# A nanobody against an XRE-family antidote protein

## The target and its site

Q: What is the target?

A: It is a plasmid maintenance system antidote protein of the XRE family, from bacteria. The sequence here may be only one domain of it. Antidote proteins of this kind typically neutralize a partner toxin.

Target sequence: MPIPRHPGRVLVEDILEPLGVTQTAFASHLGWTFARLNEITNARRGITPDSALSLSEAIPGTTPEFWMDRQRDWDLHMARPSHATGTPFPFDPEKQAEHSIRAVVERWTAPDLRKD

Q: What is the binder, and where does it sit?

A: It is a nanobody of 126 residues, numbered sequentially along its chain.

Starting design: QVQLVESGGGLVQAGGSLRLSCAVSGRTVSDVNAGWFRQAPGKEREFVATIAPGTGSTLYADSVKGRFTISRDTAKNMVFLQMNSLKIEDTALYYCAVFDITMDYYSGTLTVTFYWGQGTQVTVSS

Predicted starting complex, target first:
Amino acid sequence: MPIPRHPGRVLVEDILEPLGVTQTAFASHLGWTFARLNEITNARRGITPDSALSLSEAIPGTTPEFWMDRQRDWDLHMARPSHATGTPFPFDPEKQAEHSIRAVVERWTAPDLRKD
Amino acid sequence: QVQLVESGGGLVQAGGSLRLSCAVSGRTVSDVNAGWFRQAPGKEREFVATIAPGTGSTLYADSVKGRFTISRDTAKNMVFLQMNSLKIEDTALYYCAVFDITMDYYSGTLTVTFYWGQGTQVTVSS
């Protein structure tokens, strides 16, 4: 499994560098300050949904979902090393088994639901 | 098969103008990213200008902004670069390109795939 990259690193490495586009030119195109773009490209600022929409509009062939997925994967990657392991909620599996059986019986006939 | 043929290069005095043309076949020019790139001797190829599919949003290198204009003609399937106020440092081999950007969700990467023309020489003299 590849190590996730911050969406700002994906932008620089996969788009700006291969196309030879400067951060100044790209920020100007987006209507963003240089600082806003630079903080994203240096992984100091995350991608918001608004930023993801703007990026997908500027770069046809990408989607807002792609950009948000990169942010989600990065955020989880950064959180896992220090996360304290939690405990599962004690669900009652007996009630779930009874519910499933009852639902099947009720779907077939209403007056004769019992099988003895 | 995609083919790109540039024309319009030549020798021009500083301060002058040239218009580069690029005939595109194999793809519809309004459906792709198109652009101009340039390479001076001993230097890496650099971005000059691009025009996006659909709406035709444009992007320029800082060094050419305000002097160069990219455009396209969908009826003729051509891309153009109007170059005004030319400087000696604009001397280069100019390439037309068409490119696609694709997503790889598994690796989380974007890939730019280029189709290049052969280039047309622009030489700016003092």

The site combines helix residues, such as the target's Val10, Asp14, Ile15, Leu19, His29, Phe66 and Trp67, with loop residues, such as Met1, Arg5, Val21, Pro60 and Gly61. Much of it is nonpolar, with charged residues nearby. The binder covers it mainly with CDR3, helped by CDR2 and the framework residues Phe37 and Phe47.

Q: How are the mutants judged?

A: Structures and outcomes alike are computed; nobody has measured binding here. Each mutant is compared with the baseline, the best design so far.

## CDR3 at Ile101 and the CDR2 loop

Q: Ile101 lies in CDR3 and touches the target's Ile15 and Ile59. What does the I101F mutant do?

A: It is predicted to diminish binding by a large margin, so the baseline stands. Isoleucine nestles against two nonpolar target residues. With phenylalanine, the model no longer places the binder with confidence, so no new contacts can be described. The larger aromatic ring may simply be too big for this spot.

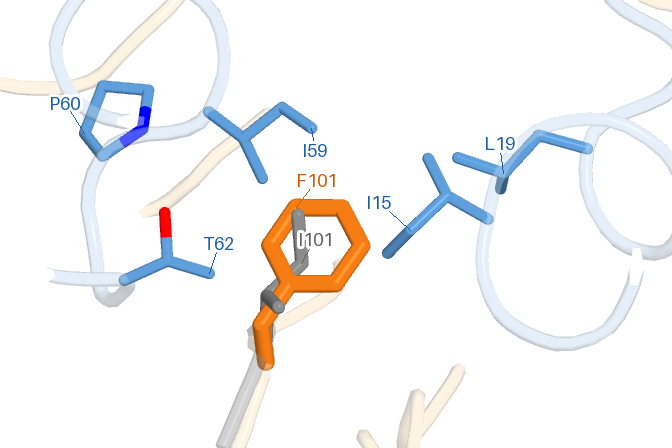
Close-up of I101F with the target's Ile15, Leu19, Ile59, Pro60 and Thr62; the old side chain is gray, the new one orange and the target's residues blue. Here and below, any dashes link polar atoms that lie close in one sampled model; some don't hold up in repeat predictions, and the text doesn't count them.

Q: Ser57 is in CDR2, at the edge of the interface near the target's His29. What does S57N do?

A: This edit is predicted to boost binding strongly, and it joins the baseline. The local contacts hardly account for that: serine makes only marginal contact with His29, and so does asparagine. The visible change is in CDR3, where the binder's Val112 now packs against the target's Ile15 and Pro18. Why an edit in CDR2 should go with that shift is unclear.

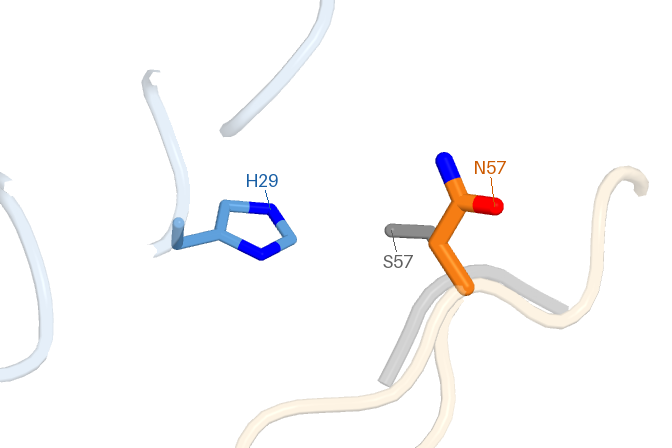
Close-up of S57N beside the target's His29.

Q: Pro53, also in CDR2, rests on the target's Pro60. What follows from P53Y?

A: The mutant is predicted to diminish binding, and the baseline is kept. Tyrosine still rests on Pro60, so the direct contact survives. What disappears is the packing of the binder's Val112 on the target's Ile15. Tyrosine is much bulkier than proline and may disturb the fit, though the contacts alone do not settle it.

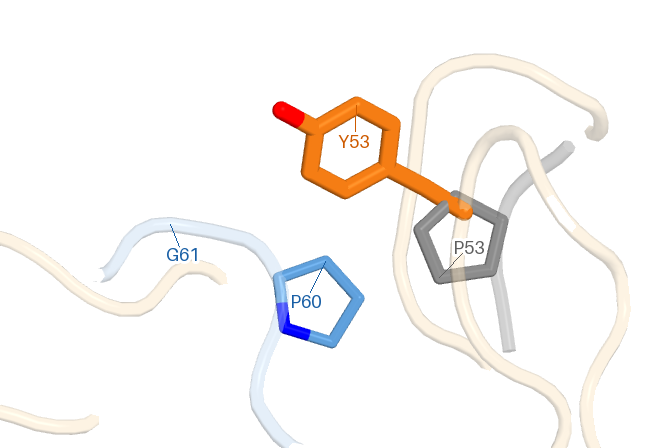
Close-up of P53Y with the target's Pro60 and Gly61.

Q: Leu59 in CDR2 packs on the target's Val21, Ala25 and His29, while Ser107 in CDR3 makes slight contact with Pro2. What does L59I/S107M do?

A: Predicted binding is essentially unchanged, and the baseline is not replaced. Isoleucine at 59 keeps His29 but trades Val21 and Ala25 for Phe26. Methionine at 107 packs on Pro2, and the binder's Asn57 now packs on His29. Gains and losses may balance, but the pair cannot show what either edit does alone.

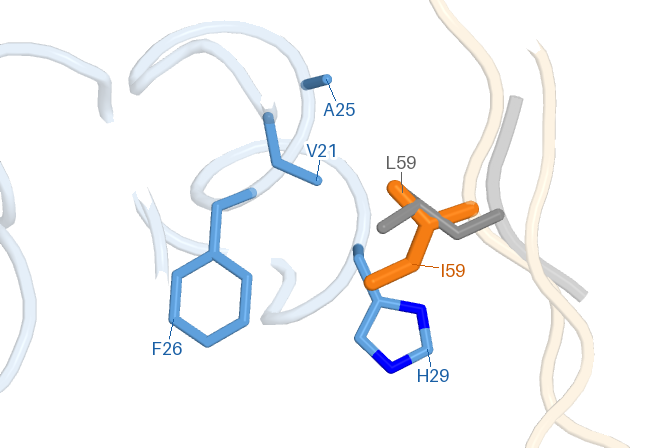
Close-up of L59I with the target's Val21, Ala25, Phe26 and His29.

## CDR3 near Phe66 and Arg70, and its partners

Q: Tyr105 in CDR3 hydrogen-bonds to the target's Thr63 and packs on Phe66. What does Y105L change?

A: It is predicted to diminish binding greatly, and the baseline holds. Leucine is left with only slight contact with Phe66 and Arg70, and the hydrogen bond to Thr63 is gone. Val112 also loses its packing on Ile15. A likely reason is that leucine's nonpolar side chain cannot hydrogen-bond in this partly polar area.

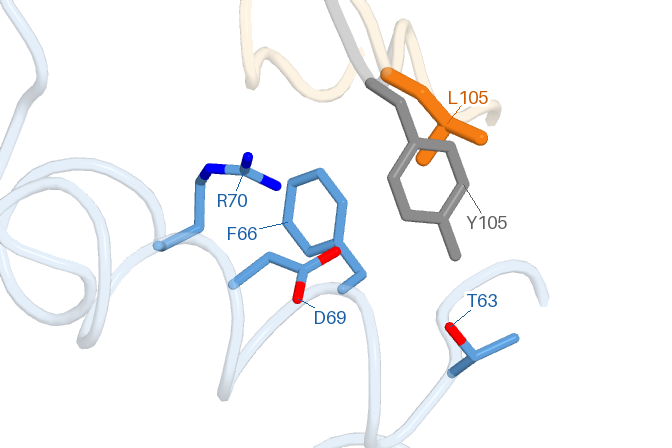
Close-up of Y105L with the target's Thr63, Phe66, Asp69 and Arg70.

Q: The next mutant, N57Y/V112I, alters the CDR2 edge by His29 and the CDR3 residue resting on Ile15 and Pro18. How does it fare?

A: Binding is predicted to diminish sharply, leaving the baseline as it was. The contacts do not explain this. Tyrosine at 57 packs on His29 more firmly than asparagine did, and isoleucine at 112 keeps Ile15 while exchanging Pro18 for Leu19. Either edit, or the combination, could be responsible.

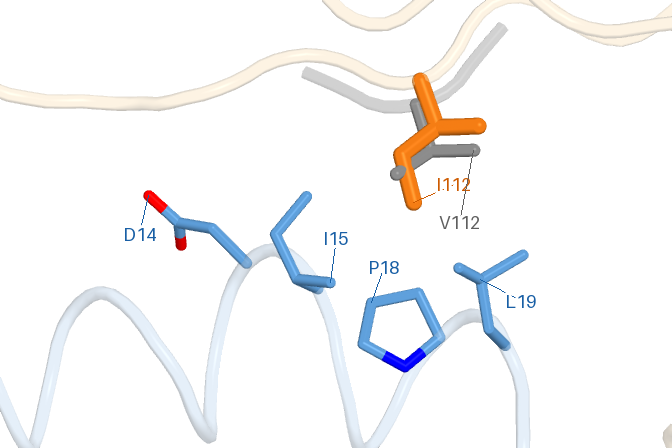
Close-up of V112I with the target's Asp14, Ile15, Pro18 and Leu19.

Q: What does L59G do to the CDR2 leucine that packs on Val21, Ala25 and His29?

A: This edit is predicted to diminish binding by a wide margin, and the baseline remains. Glycine has no side chain to fill the space, and the position loses all lasting contact with the target. The loss of nonpolar packing is the probable cause.

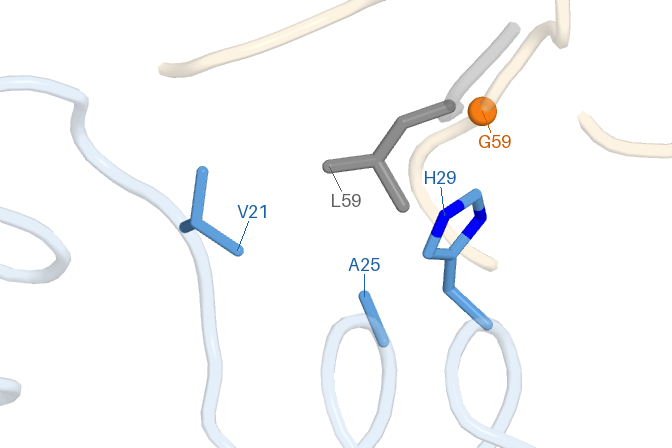
Close-up of L59G with the target's Val21, Ala25 and His29.

Q: M103P/Y105N/L110I changes three CDR3 residues at once. Met103 packs on the target's Gly61, Thr62, Thr63 and Phe66; Tyr105 contacts Thr63 and Phe66; Leu110 is buried among Val10, Asp14, Ile15, Thr62, Phe66 and Trp67. What is the result?

A: The mutant is predicted to boost binding, and all three edits enter the baseline. Proline at 103 keeps only Gly61 and Phe66. Asparagine at 105 turns to new partners, hydrogen-bonding to Asp69 and Arg70, with a further backbone hydrogen bond to Arg70. Isoleucine at 110 retains Val10, Ile15, Phe66 and Trp67, along with its backbone hydrogen bond to Asp14. Val112 loses its packing on Ile15 and Pro18. A small polar side chain beside two charged residues is a plausible source of the gain, but the three edits are not separated here.

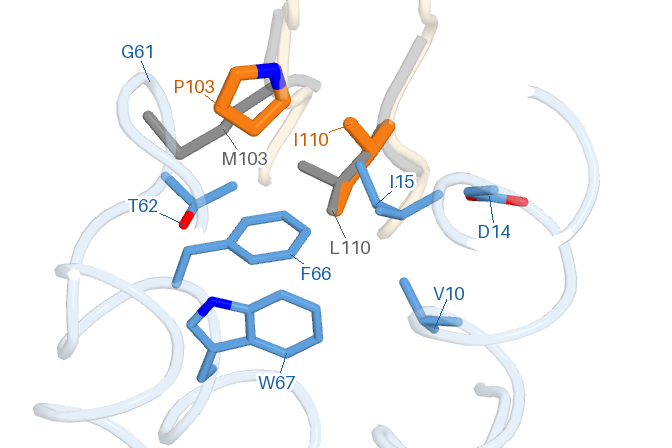
Close-up of L110I and M103P with the target's Val10, Asp14, Ile15, Gly61, Thr62, Phe66 and Trp67.

## The far end of CDR3

Q: Tyr106 packs on the target's Met1 and Pro2, and Gly108 makes a backbone hydrogen bond to Arg5. What does Y106I/G108D do?

A: It is predicted to diminish binding heavily, so the baseline is retained. Isoleucine at 106 loses its hold on the target. Aspartate at 108 keeps the backbone hydrogen bond and forms a salt bridge with Arg70, but its charge lies close to the like-charged Asp73. Meanwhile Asn105 loses its contacts with Asp69 and its backbone hydrogen bond to Arg70. The new salt bridge may not repay those losses; which edit matters more is unknown.

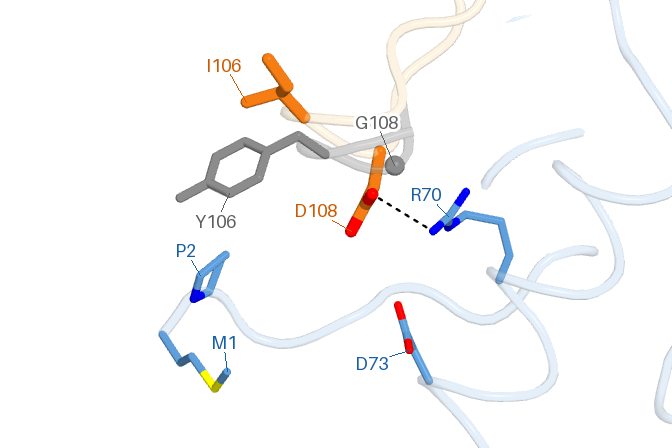
Close-up of G108D and Y106I with the target's Met1, Pro2, Arg70 and Asp73.

Q: Thr109 and Val112 both touch the target only lightly, the first near Arg5, Asp14 and Phe66, the second near Asp14, Ile15 and Pro18. What does T109N/V112Y do?

A: The pair is predicted to diminish binding severely, and the baseline does not move. This happens despite added contacts: asparagine hydrogen-bonds to Arg5, while tyrosine hydrogen-bonds to the backbone of Ile15 and packs on Ile15, Pro18 and Leu19. The binder's Phe114 loses Pro18 in return. Tyrosine's bulk may strain the fit, but the contacts do not prove it.

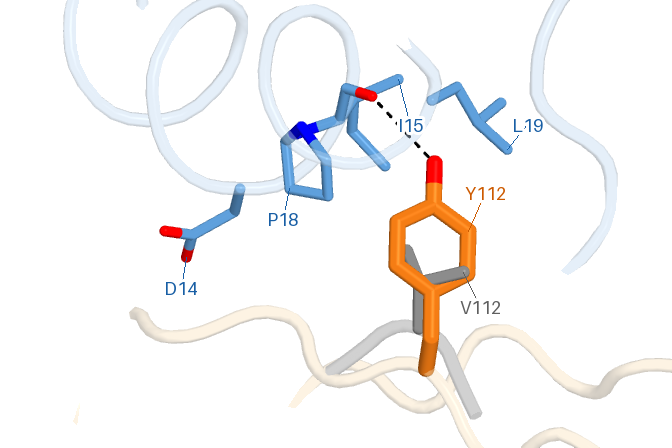
Close-up of V112Y with the target's Asp14, Ile15, Pro18 and Leu19.

Q: L59M/I101K/F114S touches three nonpolar anchors: Leu59 on Val21 and His29, Ile101 on Ile15 and Ile59, and Phe114 on Pro18 and Leu19. What becomes of it?

A: Binding is predicted to diminish drastically, with the baseline unchanged. The model finds no dependable placement for this mutant, so its contacts cannot be read. Lysine's charge and serine's polarity look poorly suited to nonpolar surroundings, though the blame cannot be divided among the three edits.

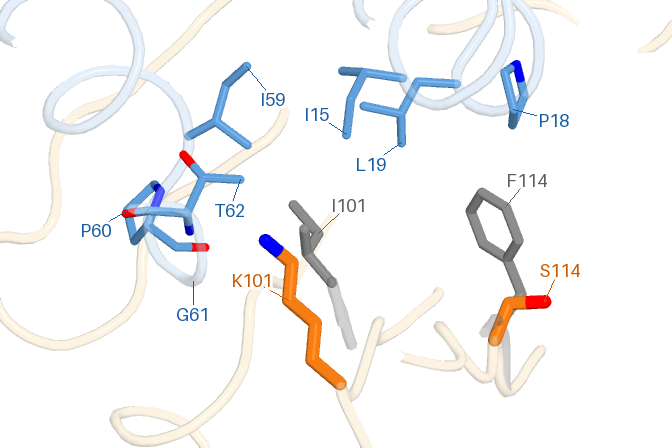
Close-up of I101K and F114S, laid onto the earlier design's pose, with the target's Ile15, Pro18, Leu19, Ile59, Pro60, Gly61 and Thr62.

Q: Pro103 now packs on Gly61 and Phe66. What does P103Y do there?

A: This edit is predicted to diminish binding by a large amount, and proline stays in the baseline. Again the model gives no trustworthy placement. Tyrosine's bulky aromatic ring may not fit where proline does, and where the more flexible methionine was earlier accepted.

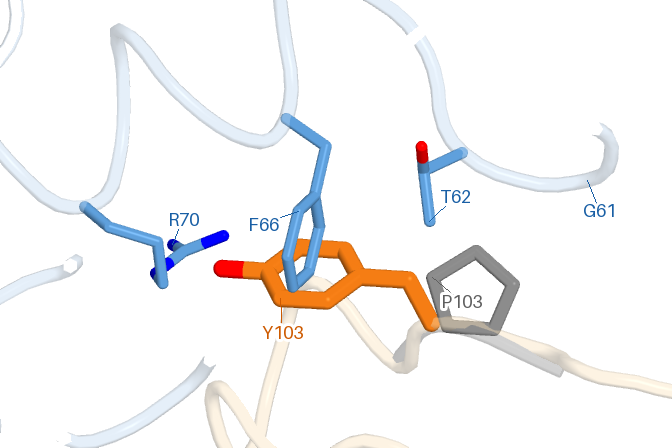
Close-up of P103Y, laid onto the earlier design's pose, with the target's Gly61, Thr62, Phe66 and Arg70.

Q: T58P/V112I pairs a CDR2 residue, whose backbone hydrogen-bonds to the target's His29, with the lightly placed Val112 of CDR3. What happens?

A: The mutant is predicted to boost binding, and both edits are carried forward. Proline at 58 preserves the backbone hydrogen bond to His29. Isoleucine at 112 packs on Ile15 and Leu19, though Phe114 gives up Pro18. The slightly larger nonpolar side chain at 112 may help, but proline's share is unknown, and V112I also appeared in the unfavorable pairing with N57Y.

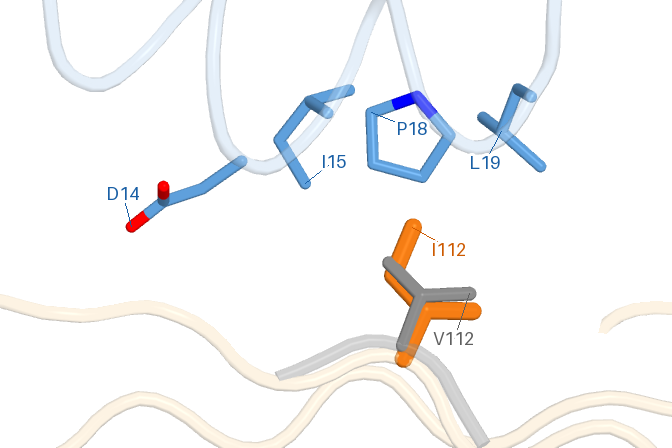
Close-up of V112I with the target's Asp14, Ile15, Pro18 and Leu19.

## The buried CDR3 core and its neighbors

Q: I110L puts leucine back at a position surrounded by Val10, Ile15, Phe66 and Trp67. What does it do?

A: Predicted binding stays about level, and the baseline keeps isoleucine. Leucine holds the same four residues, adds Thr62, and leaves the backbone hydrogen bond to Asp14 intact. The two side chains are similar in size and equally nonpolar, which probably explains the tie.

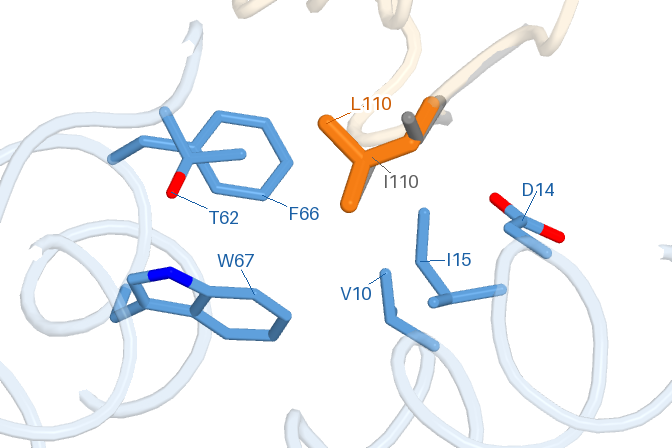
Close-up of I110L with the target's Val10, Asp14, Ile15, Thr62, Phe66 and Trp67.

Q: I101L/N105H/F114Y alters the contact with Ile15 and Ile59, the polar contacts with Asp69 and Arg70, and the packing on Leu19. What is the outcome?

A: It is predicted to diminish binding substantially, so none of the three is adopted. Leucine at 101 only grazes Ile59, Pro60 and Gly61. Histidine at 105 packs on Phe66 and keeps a hydrogen bond to Asp69 and the backbone one to Arg70, but loses the other hydrogen bond to Arg70. Tyrosine at 114 still packs on Leu19 and adds a hydrogen bond to the backbone of Pro18. Ile112 exchanges Ile15 for Pro18. The weakened nonpolar contact at 101 is one possible cause among several.

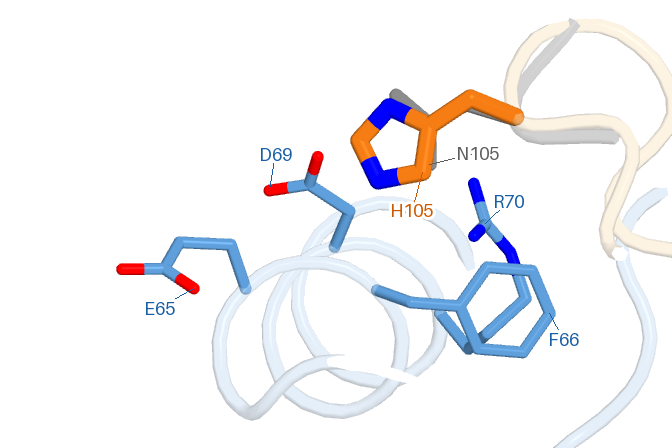
Close-up of N105H with the target's Glu65, Phe66, Asp69 and Arg70.

Q: Y106F removes only a hydroxyl from the CDR3 residue that packs on Met1. Does it matter?

A: Predicted binding barely shifts, and tyrosine remains in the baseline. Both side chains pack on Met1, which suggests that the aromatic ring counts for more than the hydroxyl.

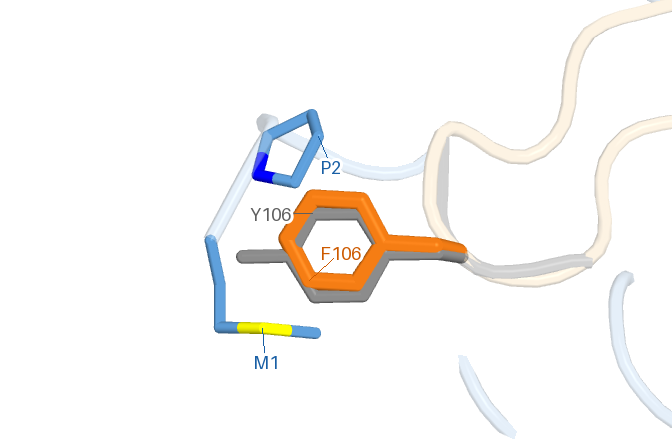
Close-up of Y106F with the target's Met1 and Pro2.

Q: F99W/I101L/G108S changes the residue packing on Leu19, the one between Ile15 and Ile59, and the glycine whose backbone reaches Arg5. How does it do?

A: This mutant is predicted to diminish binding markedly, and the baseline stands. Tryptophan still packs on Leu19, and serine keeps the backbone hydrogen bond to Arg5 while adding one to Arg70. Leucine at 101, however, has only slight contact with Ile59 and Pro60. The backbone hydrogen bonds from Pro58 to His29 and from Asn105 to Arg70 are lost, and Pro103 swaps Gly61 for Thr62. These losses may outweigh the gains, but no single edit can be blamed.

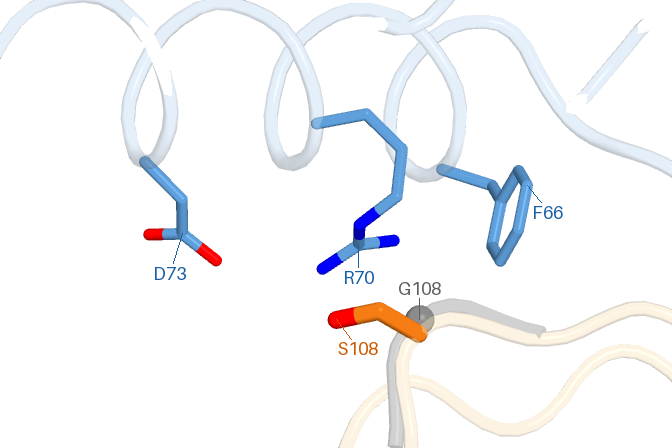
Close-up of G108S with the target's Phe66, Arg70 and Asp73.

## The best design and what the target wants

Q: Which design ends up best?

A: It is the baseline carrying S57N, T58P, M103P, Y105N, L110I and V112I, predicted to bind far better than the starting design.

Final design: QVQLVESGGGLVQAGGSLRLSCAVSGRTVSDVNAGWFRQAPGKEREFVATIAPGTGNPLYADSVKGRFTISRDTAKNMVFLQMNSLKIEDTALYYCAVFDITPDNYSGTITITFYWGQGTQVTVSS

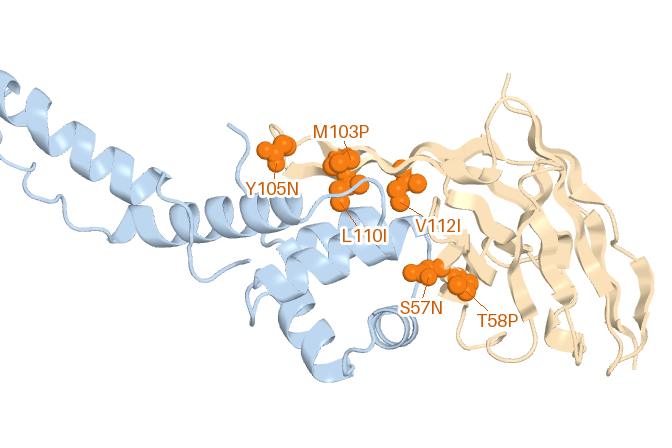
The whole final complex, with the target pale blue, the binder pale orange and the side chains that differ from the start shown as orange spheres.

Q: What does this target want from a binder?

A: The predictions favor a nonpolar core with a few well-placed polar contacts around it. At 101, isoleucine suits Ile15 and Ile59: phenylalanine fails alone, and lysine and leucine appear only in failing combinations. At 110, isoleucine and leucine serve equally well among Val10, Ile15, Phe66 and Trp67. Position 59 needs a nonpolar side chain against Val21 and His29; glycine fails there, while isoleucine is tolerated alongside S107M. At 112, isoleucine is in the best design, but its separate effect is untested, and tyrosine appears only in a failing pair.

Around this core, 105 appears to want a side chain that can hydrogen-bond. Asparagine reaches Asp69 and Arg70, and leucine fails. At 106, an aromatic ring on Met1 is enough, with or without a hydroxyl. Small residues look safest at the tight spots: proline at 53 and 103, where tyrosine is unfavorable, and probably glycine at 108, whose replacements were tried only in company. Asparagine at 57 is strongly favored over serine, for reasons the contacts do not reveal.

The main things to avoid are bulky aromatics at 53, 101 and 103, and loss of the side chain at 59. Extra contacts are also a poor guide by themselves, since several mutants gain them and are still predicted to bind less well.